A binder for this site on a ribosomal protein N-acetylase, an acetyltransferase, faced a problem of mixed chemistry. Nonpolar side chains lay among acidic and basic ones on a surface built from helices, strands and loops. Covering nonpolar atoms is generally favorable, but taking water from a nearby charge is costly unless a partner is supplied.

Target sequence: MREKEFHGAASPAPRQTTRLRLRIPQPADIHFLAELFSRPELVAHRPVPRPDSPEESAARLARDIKHWKEHGFGRWAVETEGALIGFGGVTISRDFDGLNLSYHLQPESWGRGYATELVRESLAFAFDDLHVDREIGLVRSANAASKQVLEKCGFRFEREVMLHDAPTNLYAIDERRI

Starting minibinder, 68 residues: MSEKLKRLIEKLEEIWEEKGADSEEFEEKVEEIKKKLDGPEEEKIFKSNVNFFRNYPKYDKGKPRSEY

A model of the two together, with the target as the first chain:
Amino acid sequence: MREKEFHGAASPAPRQTTRLRLRIPQPADIHFLAELFSRPELVAHRPVPRPDSPEESAARLARDIKHWKEHGFGRWAVETEGALIGFGGVTISRDFDGLNLSYHLQPESWGRGYATELVRESLAFAFDDLHVDREIGLVRSANAASKQVLEKCGFRFEREVMLHDAPTNLYAIDERRI
Amino acid sequence: MSEKLKRLIEKLEEIWEEKGADSEEFEEKVEEIKKKLDGPEEEKIFKSNVNFFRNYPKYDKGKPRSEY
């Protein structure tokens, strides 16, 4: 998978779920992404629940685009009914064993099963297409909704870790769940 | 964003990838698109995109805040 050439000129066909279209994030997504992470609801669970600055959001988008260019996979731009609703997918983790699964959907889309649908597709992609055997998710204690989504999809709590000087719960799922 | 604005931004992105944000072609396209913007919301979206293209090397090296 590493160094699979992704030029951006002819993007691969997007993935589809029942309701979601998952595509490679693009520079044109910057306005939506910056607005998304400027919202207090999205960061309420952080140790310091300050919304992201425009610069922090731009860095996030640039990081996601770079991940796709370097590795041929990454966090998707998530759409339903032709409209962007958030971002999510799997990325390489430097600090922990397994691919990292993360997602952020706009508050207007919460409570509709989209996160579960995205996480399930992300697991299928990682296990079936990338041939990895372990996914992780990093969830703050206060984020009960994300814990519930991960548990519903088969993740199990493994241990508490420290991220950026704050305790975080590491959830994991192994292929075949031995 | 409207389909019109999305297509205009995509054309600007193509020039950015090929020639860079400091090229005459990029600046000419920015000025062309400005004349086609319809209202303050399109102006805001377009400004966000132009800023992203112009400052991409800085953002490519920046750090987002932590994720969940």
């Amino acid at each position: 998978m590493r160094e699979k050439e992704f030029h951006g000129a002819a993007s691969p066909a997007p993935r589809q779920t029942t309701r979601l279209r998952l595509r490679i994030p693009q520079p044109a997504d910057i306005h939506f992404l910056a607005e998304l992470f400027s919202r207090p609801e999205l960061v309420a669970h952080r140790p310091v629940p300050r919304p992201d600055s425009p610069e922090e959001s731009a860095a996030r988008l640039a990081r996601d685009i770079k991940h796709w260019k370097e590795h041929g996979f990454g966090r998707w731009a998530v759409e339903t009914e032709g409209a962007l609703i958030g971002f999510g997918g799997v990325t390489i983790s430097r600090d922990f064993d397994g691919l990292n699964l993360s997602y952020h959907l706009q508050p207007e889309s919460w409570g509709r099963g989209y996160a579960t649908e995205l996480v399930r597709e992300s697991l299928a992609f990682a296990f079936d297409d990338l041939h990895v055997d372990r996914e992780i998710g990093l969830v703050r204690s206060a984020n009960a909704a994300s814990k519930q989504v991960l548990e519903k999809c088969g993740f199990r709590f493994e241990r508490e870790v420290m991220l950026h000087d704050a305790p975080t719960n590491l959830y994991a799922i192994d292929e075949r769940r031995i | 964003m409207s389909e019109k604005l999305k297509r205009l931004i995509e054309k600007l992105e193509e020039i950015w990838e090929e020639k860079g944000a400091d090229s005459e072609e990029f600046e000419e396209k920015v000025e062309e698109i400005k004349k086609k913007l319809d209202g303050p919301e399109e102006e805001k979206i377009f400004k966000s995109n132009v800023n992203f293209f112009r400052n991409y090397p800085k953002y490519d090296k920046g750090k987002p805040r932590s994720e969940y």

All structures and binding effects described here were predicted, and none was measured. Each candidate was made from the best design so far, called the reference, and compared with it.

## Candidate 1: G62M

The binder's loop residue G62 only grazed target A59 and R63. G62M yielded a binder predicted to grip the target more firmly than the start, and it became the reference. Methionine packed against target E55 and A59, probably covering surface that glycine, with no side chain, could not.

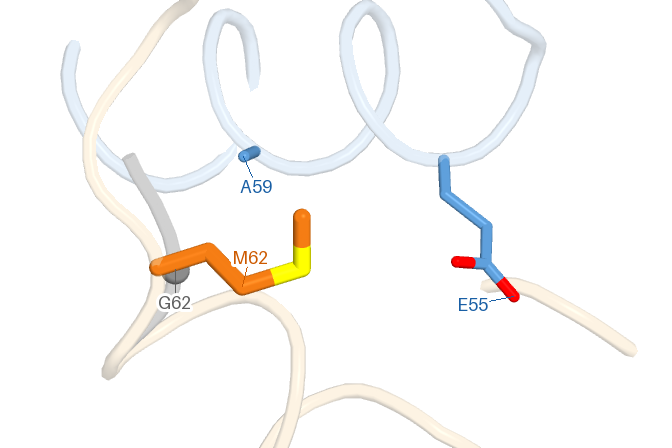
G62M, with the old residue in gray, the new one in orange, and target E55 and A59 in blue. Throughout, dashed lines are the polar contacts of just the one model drawn; only those that persist from model to model count as bonds in the text.

## Candidate 2: M1Y/Y56L

Binder M1 rested on target A28, and Y56, in helix 3, on target A62. M1Y/Y56L was expected to weaken binding greatly and was set aside. No reliable bound arrangement emerged, so the contacts could not show which replacement was responsible.

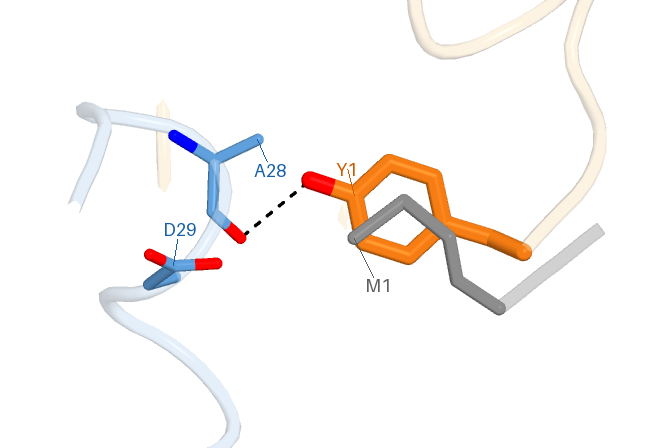
M1Y beside target A28 and D29.

## Candidate 3: F53R

F53, in binder helix 3, lay against target P27. Under F53R, predicted affinity went up, and the replacement was kept. Arginine still packed there, while binder W16 joined it on target P27 and the binder's tail gained hydrogen bonds to target P51 and R60. Some packing was lost elsewhere, so the benefit may have come from a resettling of the interface.

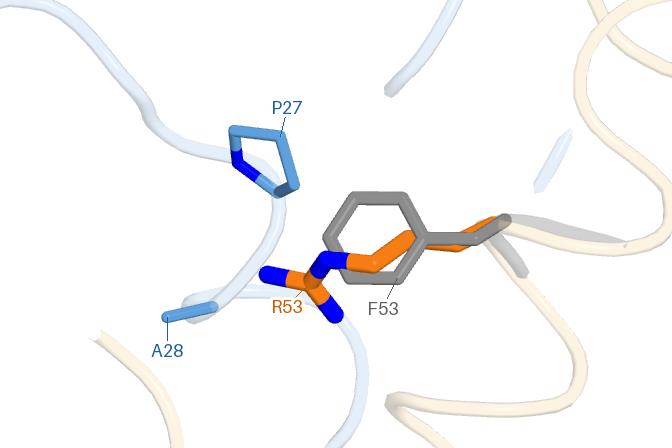
F53R beside target P27 and A28.

## Candidate 4: F52L

F52, also in helix 3, sat among target P27, I30, A58, L61, A62 and I65. F52L severely hindered modelled binding and was dropped. The binder could no longer be placed with confidence. Leucine is nonpolar too, but presumably lacked the size and flat shape to span this patch.

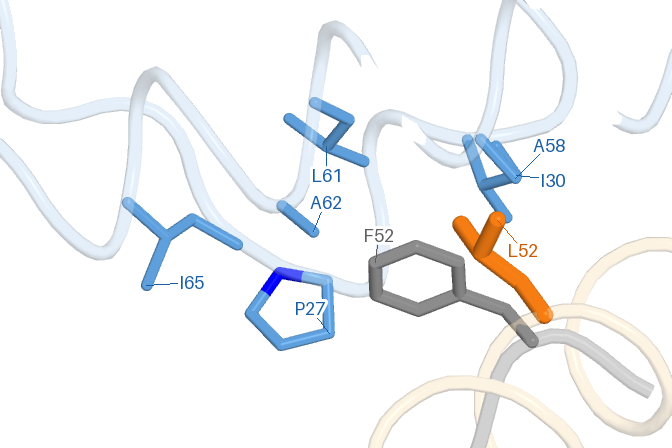
F52L laid onto the earlier pose, among target P27, I30, A58, L61, A62 and I65.

## Candidate 5: Y68Q

The binder's last residue, Y68, touched target N100, L138 and L163, and its backbone hydrogen-bonded to target H104. Y68Q gave a far looser predicted grip, so the reference stood. Glutamine found no lasting partner, the binder shifted, and the salt bridge from binder K58 to target E55 broke. A polar amide was probably a poor match for the target's leucines.

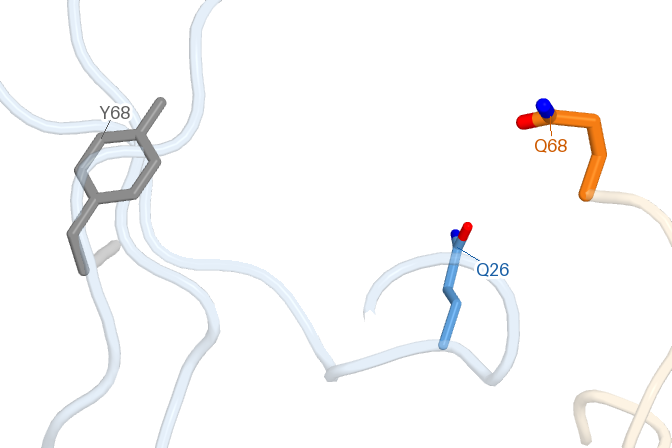
Y68Q with target Q26, the old binder laid onto the new pose.

## Candidate 6: D22Y/I45H/N49K

Binder loop residue D22 had no steady contact; in helix 3, I45 leaned on target H31 and N49 brushed target P27, A28 and I30. D22Y/I45H/N49K was expected to weaken binding sharply and was discarded. No dependable complex was obtained. Lysine near nonpolar surface may have been costly, but its effect was not isolated.

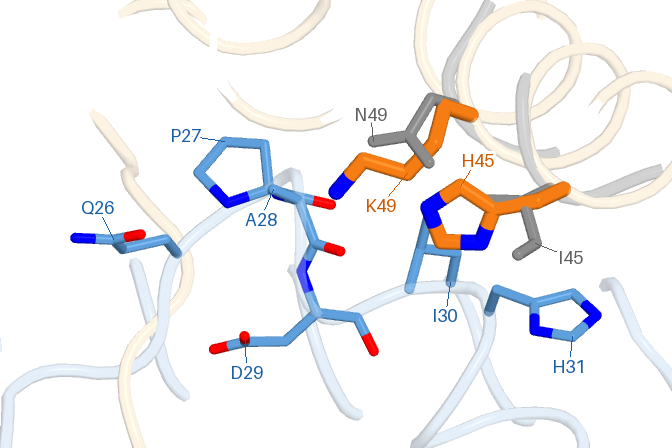
N49K and I45H laid onto the earlier pose, beside target Q26 through H31.

## Candidate 7: D60A/E67D

D60, in binder helix 3, formed a salt bridge with target K66. In the tail, E67 paired with target R63 and made a backbone hydrogen bond to target R75. Under D60A/E67D, computed affinity rose, and both replacements were carried forward.

Alanine only skimmed target A62, R63 and K66, and aspartate target P47, V48, R140 and H164. Binder Y56 gained packing on target I65, but the salt bridges and several tail hydrogen bonds disappeared. The contacts did not readily explain the gain.

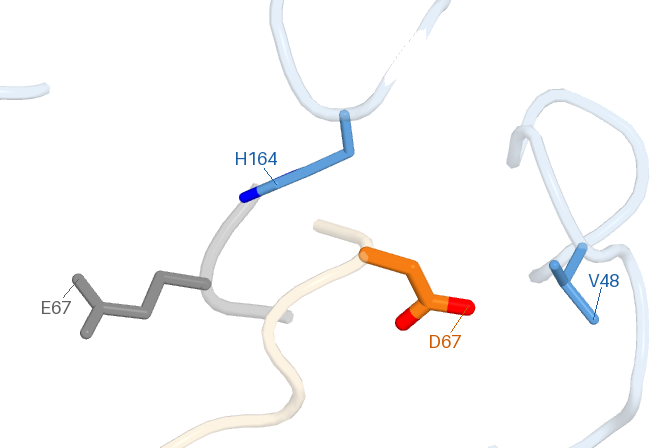
E67D with target V48 and H164, the old binder laid onto the new pose.

## Candidate 8: E41S/N49L/R65S

In helix 3, E41 grazed target H31, and N49 target P27, A28 and I30. Tail residue R65 paired with target D52, touched target E56 and hydrogen-bonded to the backbone of target R50, although close to the like charges of target R46 and R50. E41S/N49L/R65S greatly hindered predicted binding and was not kept.

S41 had no stable contact, L49 met target P27, and S65 retained only target E56. Binder W16 lost its hold on target P27, though the tail gained contacts with target R60 and L138. Leucine may have displaced W16, or serine loosened the tail; the causes could not be separated.

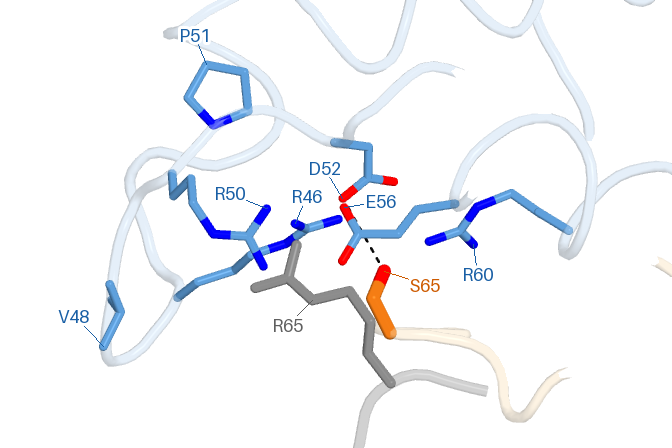
R65S among target R46, R50, D52, E56 and R60.

## Candidate 9: I9Q/R53L/R65P

I9, in binder helix 1, scarcely reached target A28, R53 lay on target P27, and R65 still paired with target D52 near the target's arginines. I9Q/R53L/R65P yielded a binder modelled to hold more firmly, which became the reference.

Q9 packed against target A28 and L53 against target P27. P65 rested on target D52 and E56, its backbone hydrogen-bonding to target R60, and binder E17 gained a salt bridge with target K69. Proline may have stiffened the tail while removing charge repulsion, but the credit belonged to the set.

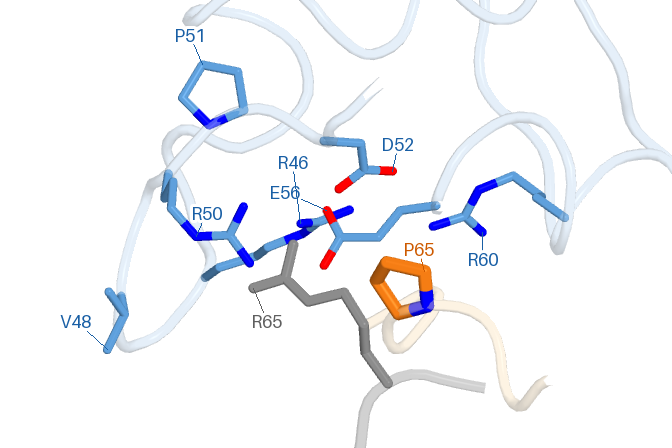
R65P among target R46, R50, D52, E56 and R60.

## Candidate 10: Y59E/P64K/D67E

Y59, in helix 3, covered target E55 and A58. In the tail, P64 lay across target A59, R60 and R63, and D67 now formed salt bridges with target R60 and R75. Y59E/P64K/D67E was expected to weaken binding severely and was rejected. No trustworthy pose resulted. Repulsion was a plausible cause, with glutamate introduced near target E55 and lysine near the target's arginines.

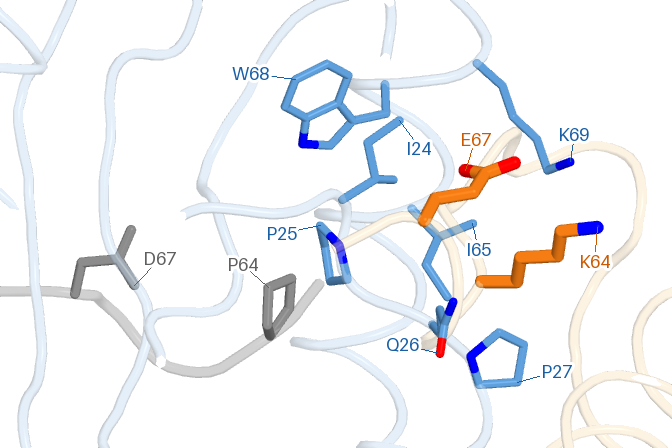
P64K and D67E laid onto the earlier pose, with target residues including P27, I65, W68 and K69.

## Candidate 11: W16F/D67M

W16, in binder helix 1, touched target P27, while D67 paired with target R60 and R75. Under W16F/D67M, predicted affinity went down, and the reference stayed. F16 contacted target F6 instead, and M67 packed against target R75, S102 and H104, with a backbone hydrogen bond to the last. These contacts, and new hydrogen bonds elsewhere, apparently did not repay the lost salt bridges and tryptophan packing.

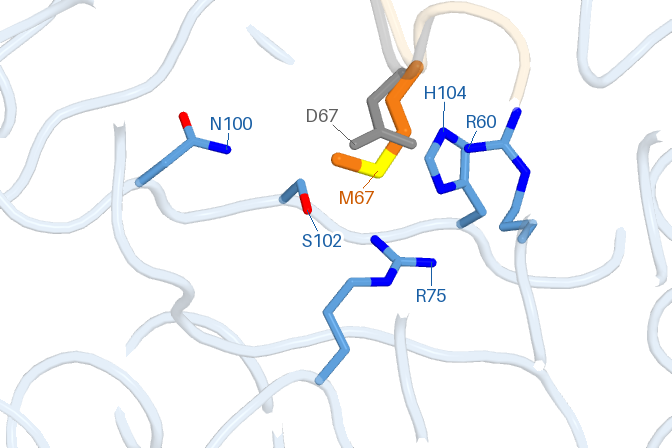
D67M among target R60, R75, N100, S102 and H104.

## Candidate 12: N49H

Binder N49 now rested on target A28. N49H was about neutral for modelled binding and was not adopted. Histidine reached target P27 as well as A28, and binder E13 gained a hydrogen bond to the latter's backbone, but these additions seemed to be worth little.

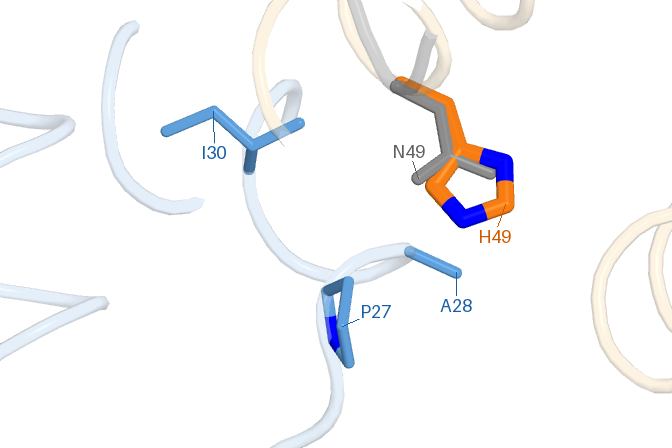
N49H beside target P27, A28 and I30.

## Candidate 13: N49W/A60Y/P64F

Binder N49 touched target A28, A60 skimmed target A62 and K66, and P64 lay across target A59, R60 and R63. N49W/A60Y/P64F produced a much weaker predicted grip and was set aside.

Each ring found a surface: W49 on target P27 and A28, Y60 on target A62 and K66, and F64 on target A59 and R63. However, binder P65 lost its contacts with target D52, E56 and R60. Added bulk, or the missing proline, may have reshaped the tail.

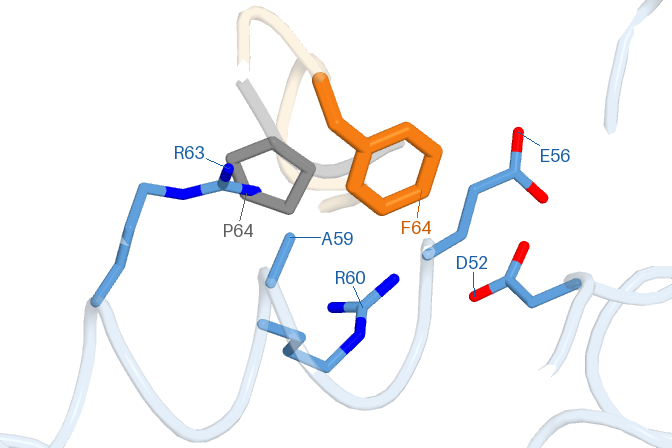
P64F among target D52, E56, A59, R60 and R63.

## Candidate 14: E41D

E41, in helix 3, made only glancing contact with target H31. E41D was expected to leave binding much as it was, and the reference was retained. The shorter acid had no persistent contact, suggesting that there had been little to lose.

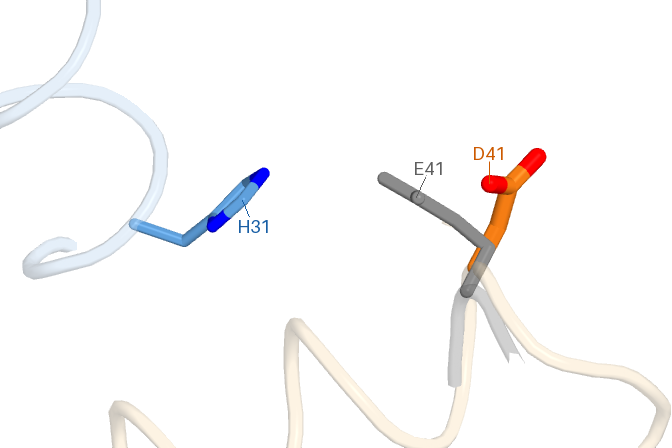
E41D with target H31.

## Candidate 15: Q9L/Y68L

Binder Q9 touched target A28. Y68 packed against target L138 and L163 and hydrogen-bonded to target N100 and, through its backbone, to target R140. Under Q9L/Y68L, computed affinity held roughly steady, and the pair was not carried forward.

L9 stayed on target A28, while L68 met target L138, R140, L163 and T168. Several tail hydrogen bonds vanished. Set beside Y68Q, this suggested that nonpolar bulk mattered more than hydrogen bonding at position 68, although Q9L could have masked a cost.

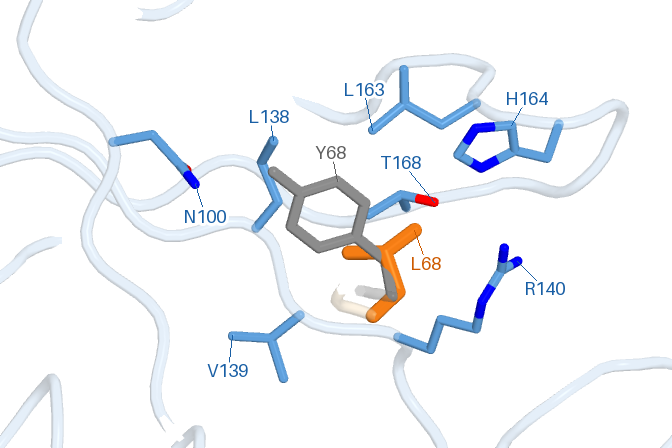
Y68L among target N100, L138, R140, L163 and T168.

## Candidate 16: E17D

E17, in binder helix 1, formed a salt bridge with target K69. E17D was essentially neutral for predicted binding, and the reference stood. Aspartate lost the bridge, which had probably contributed little, as is common when water competes for surface charges.

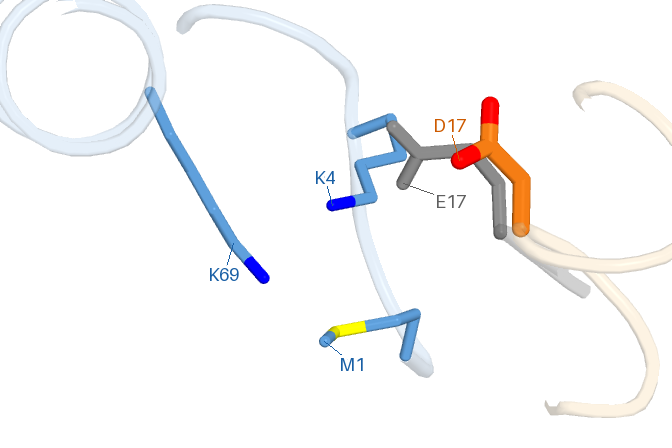
E17D with target M1, K4 and K69.

## What the predictions favored

Candidate 9 was the best design overall, carrying I9Q/F53L/D60A/G62M/R65P/E67D relative to the start. It was predicted to bind far better than the start, with a confidently modelled interface.

Final sequence: MSEKLKRLQEKLEEIWEEKGADSEEFEEKVEEIKKKLDGPEEEKIFKSNVNFLRNYPKYAKMKPPSDY

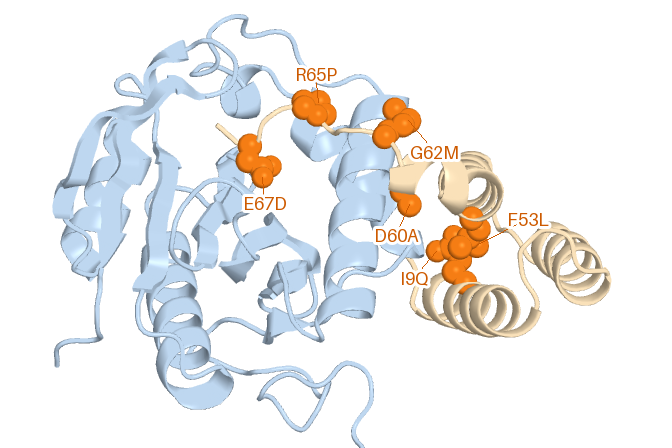
The final complex, with the target pale blue, the binder pale orange, and side chains that differ from the start as orange spheres.

The predictions favored phenylalanine at binder position 52, spanning the target's nonpolar patch around P27, I30, L61 and I65. Binder W16, L53, Y56 and Y59 surrounded it, although their separate contributions were not established, and position 53 also accepted arginine. Methionine at 62 extended the packing to target E55 and A59.

In the binder's tail, the favored combination had prolines at 64 and 65, aspartate at 67 facing target R60 and R75, and tyrosine or leucine at 68 against target L138 and L163. Binder positions 17, 41 and 49 tolerated modest replacements.

The clearest things to avoid were shrinking F52 to leucine and putting a polar amide at 68. Combined replacements also argued, less directly, against placing like charges near target E55 or the target's arginines, and against adding large rings at the expense of the tail's fit.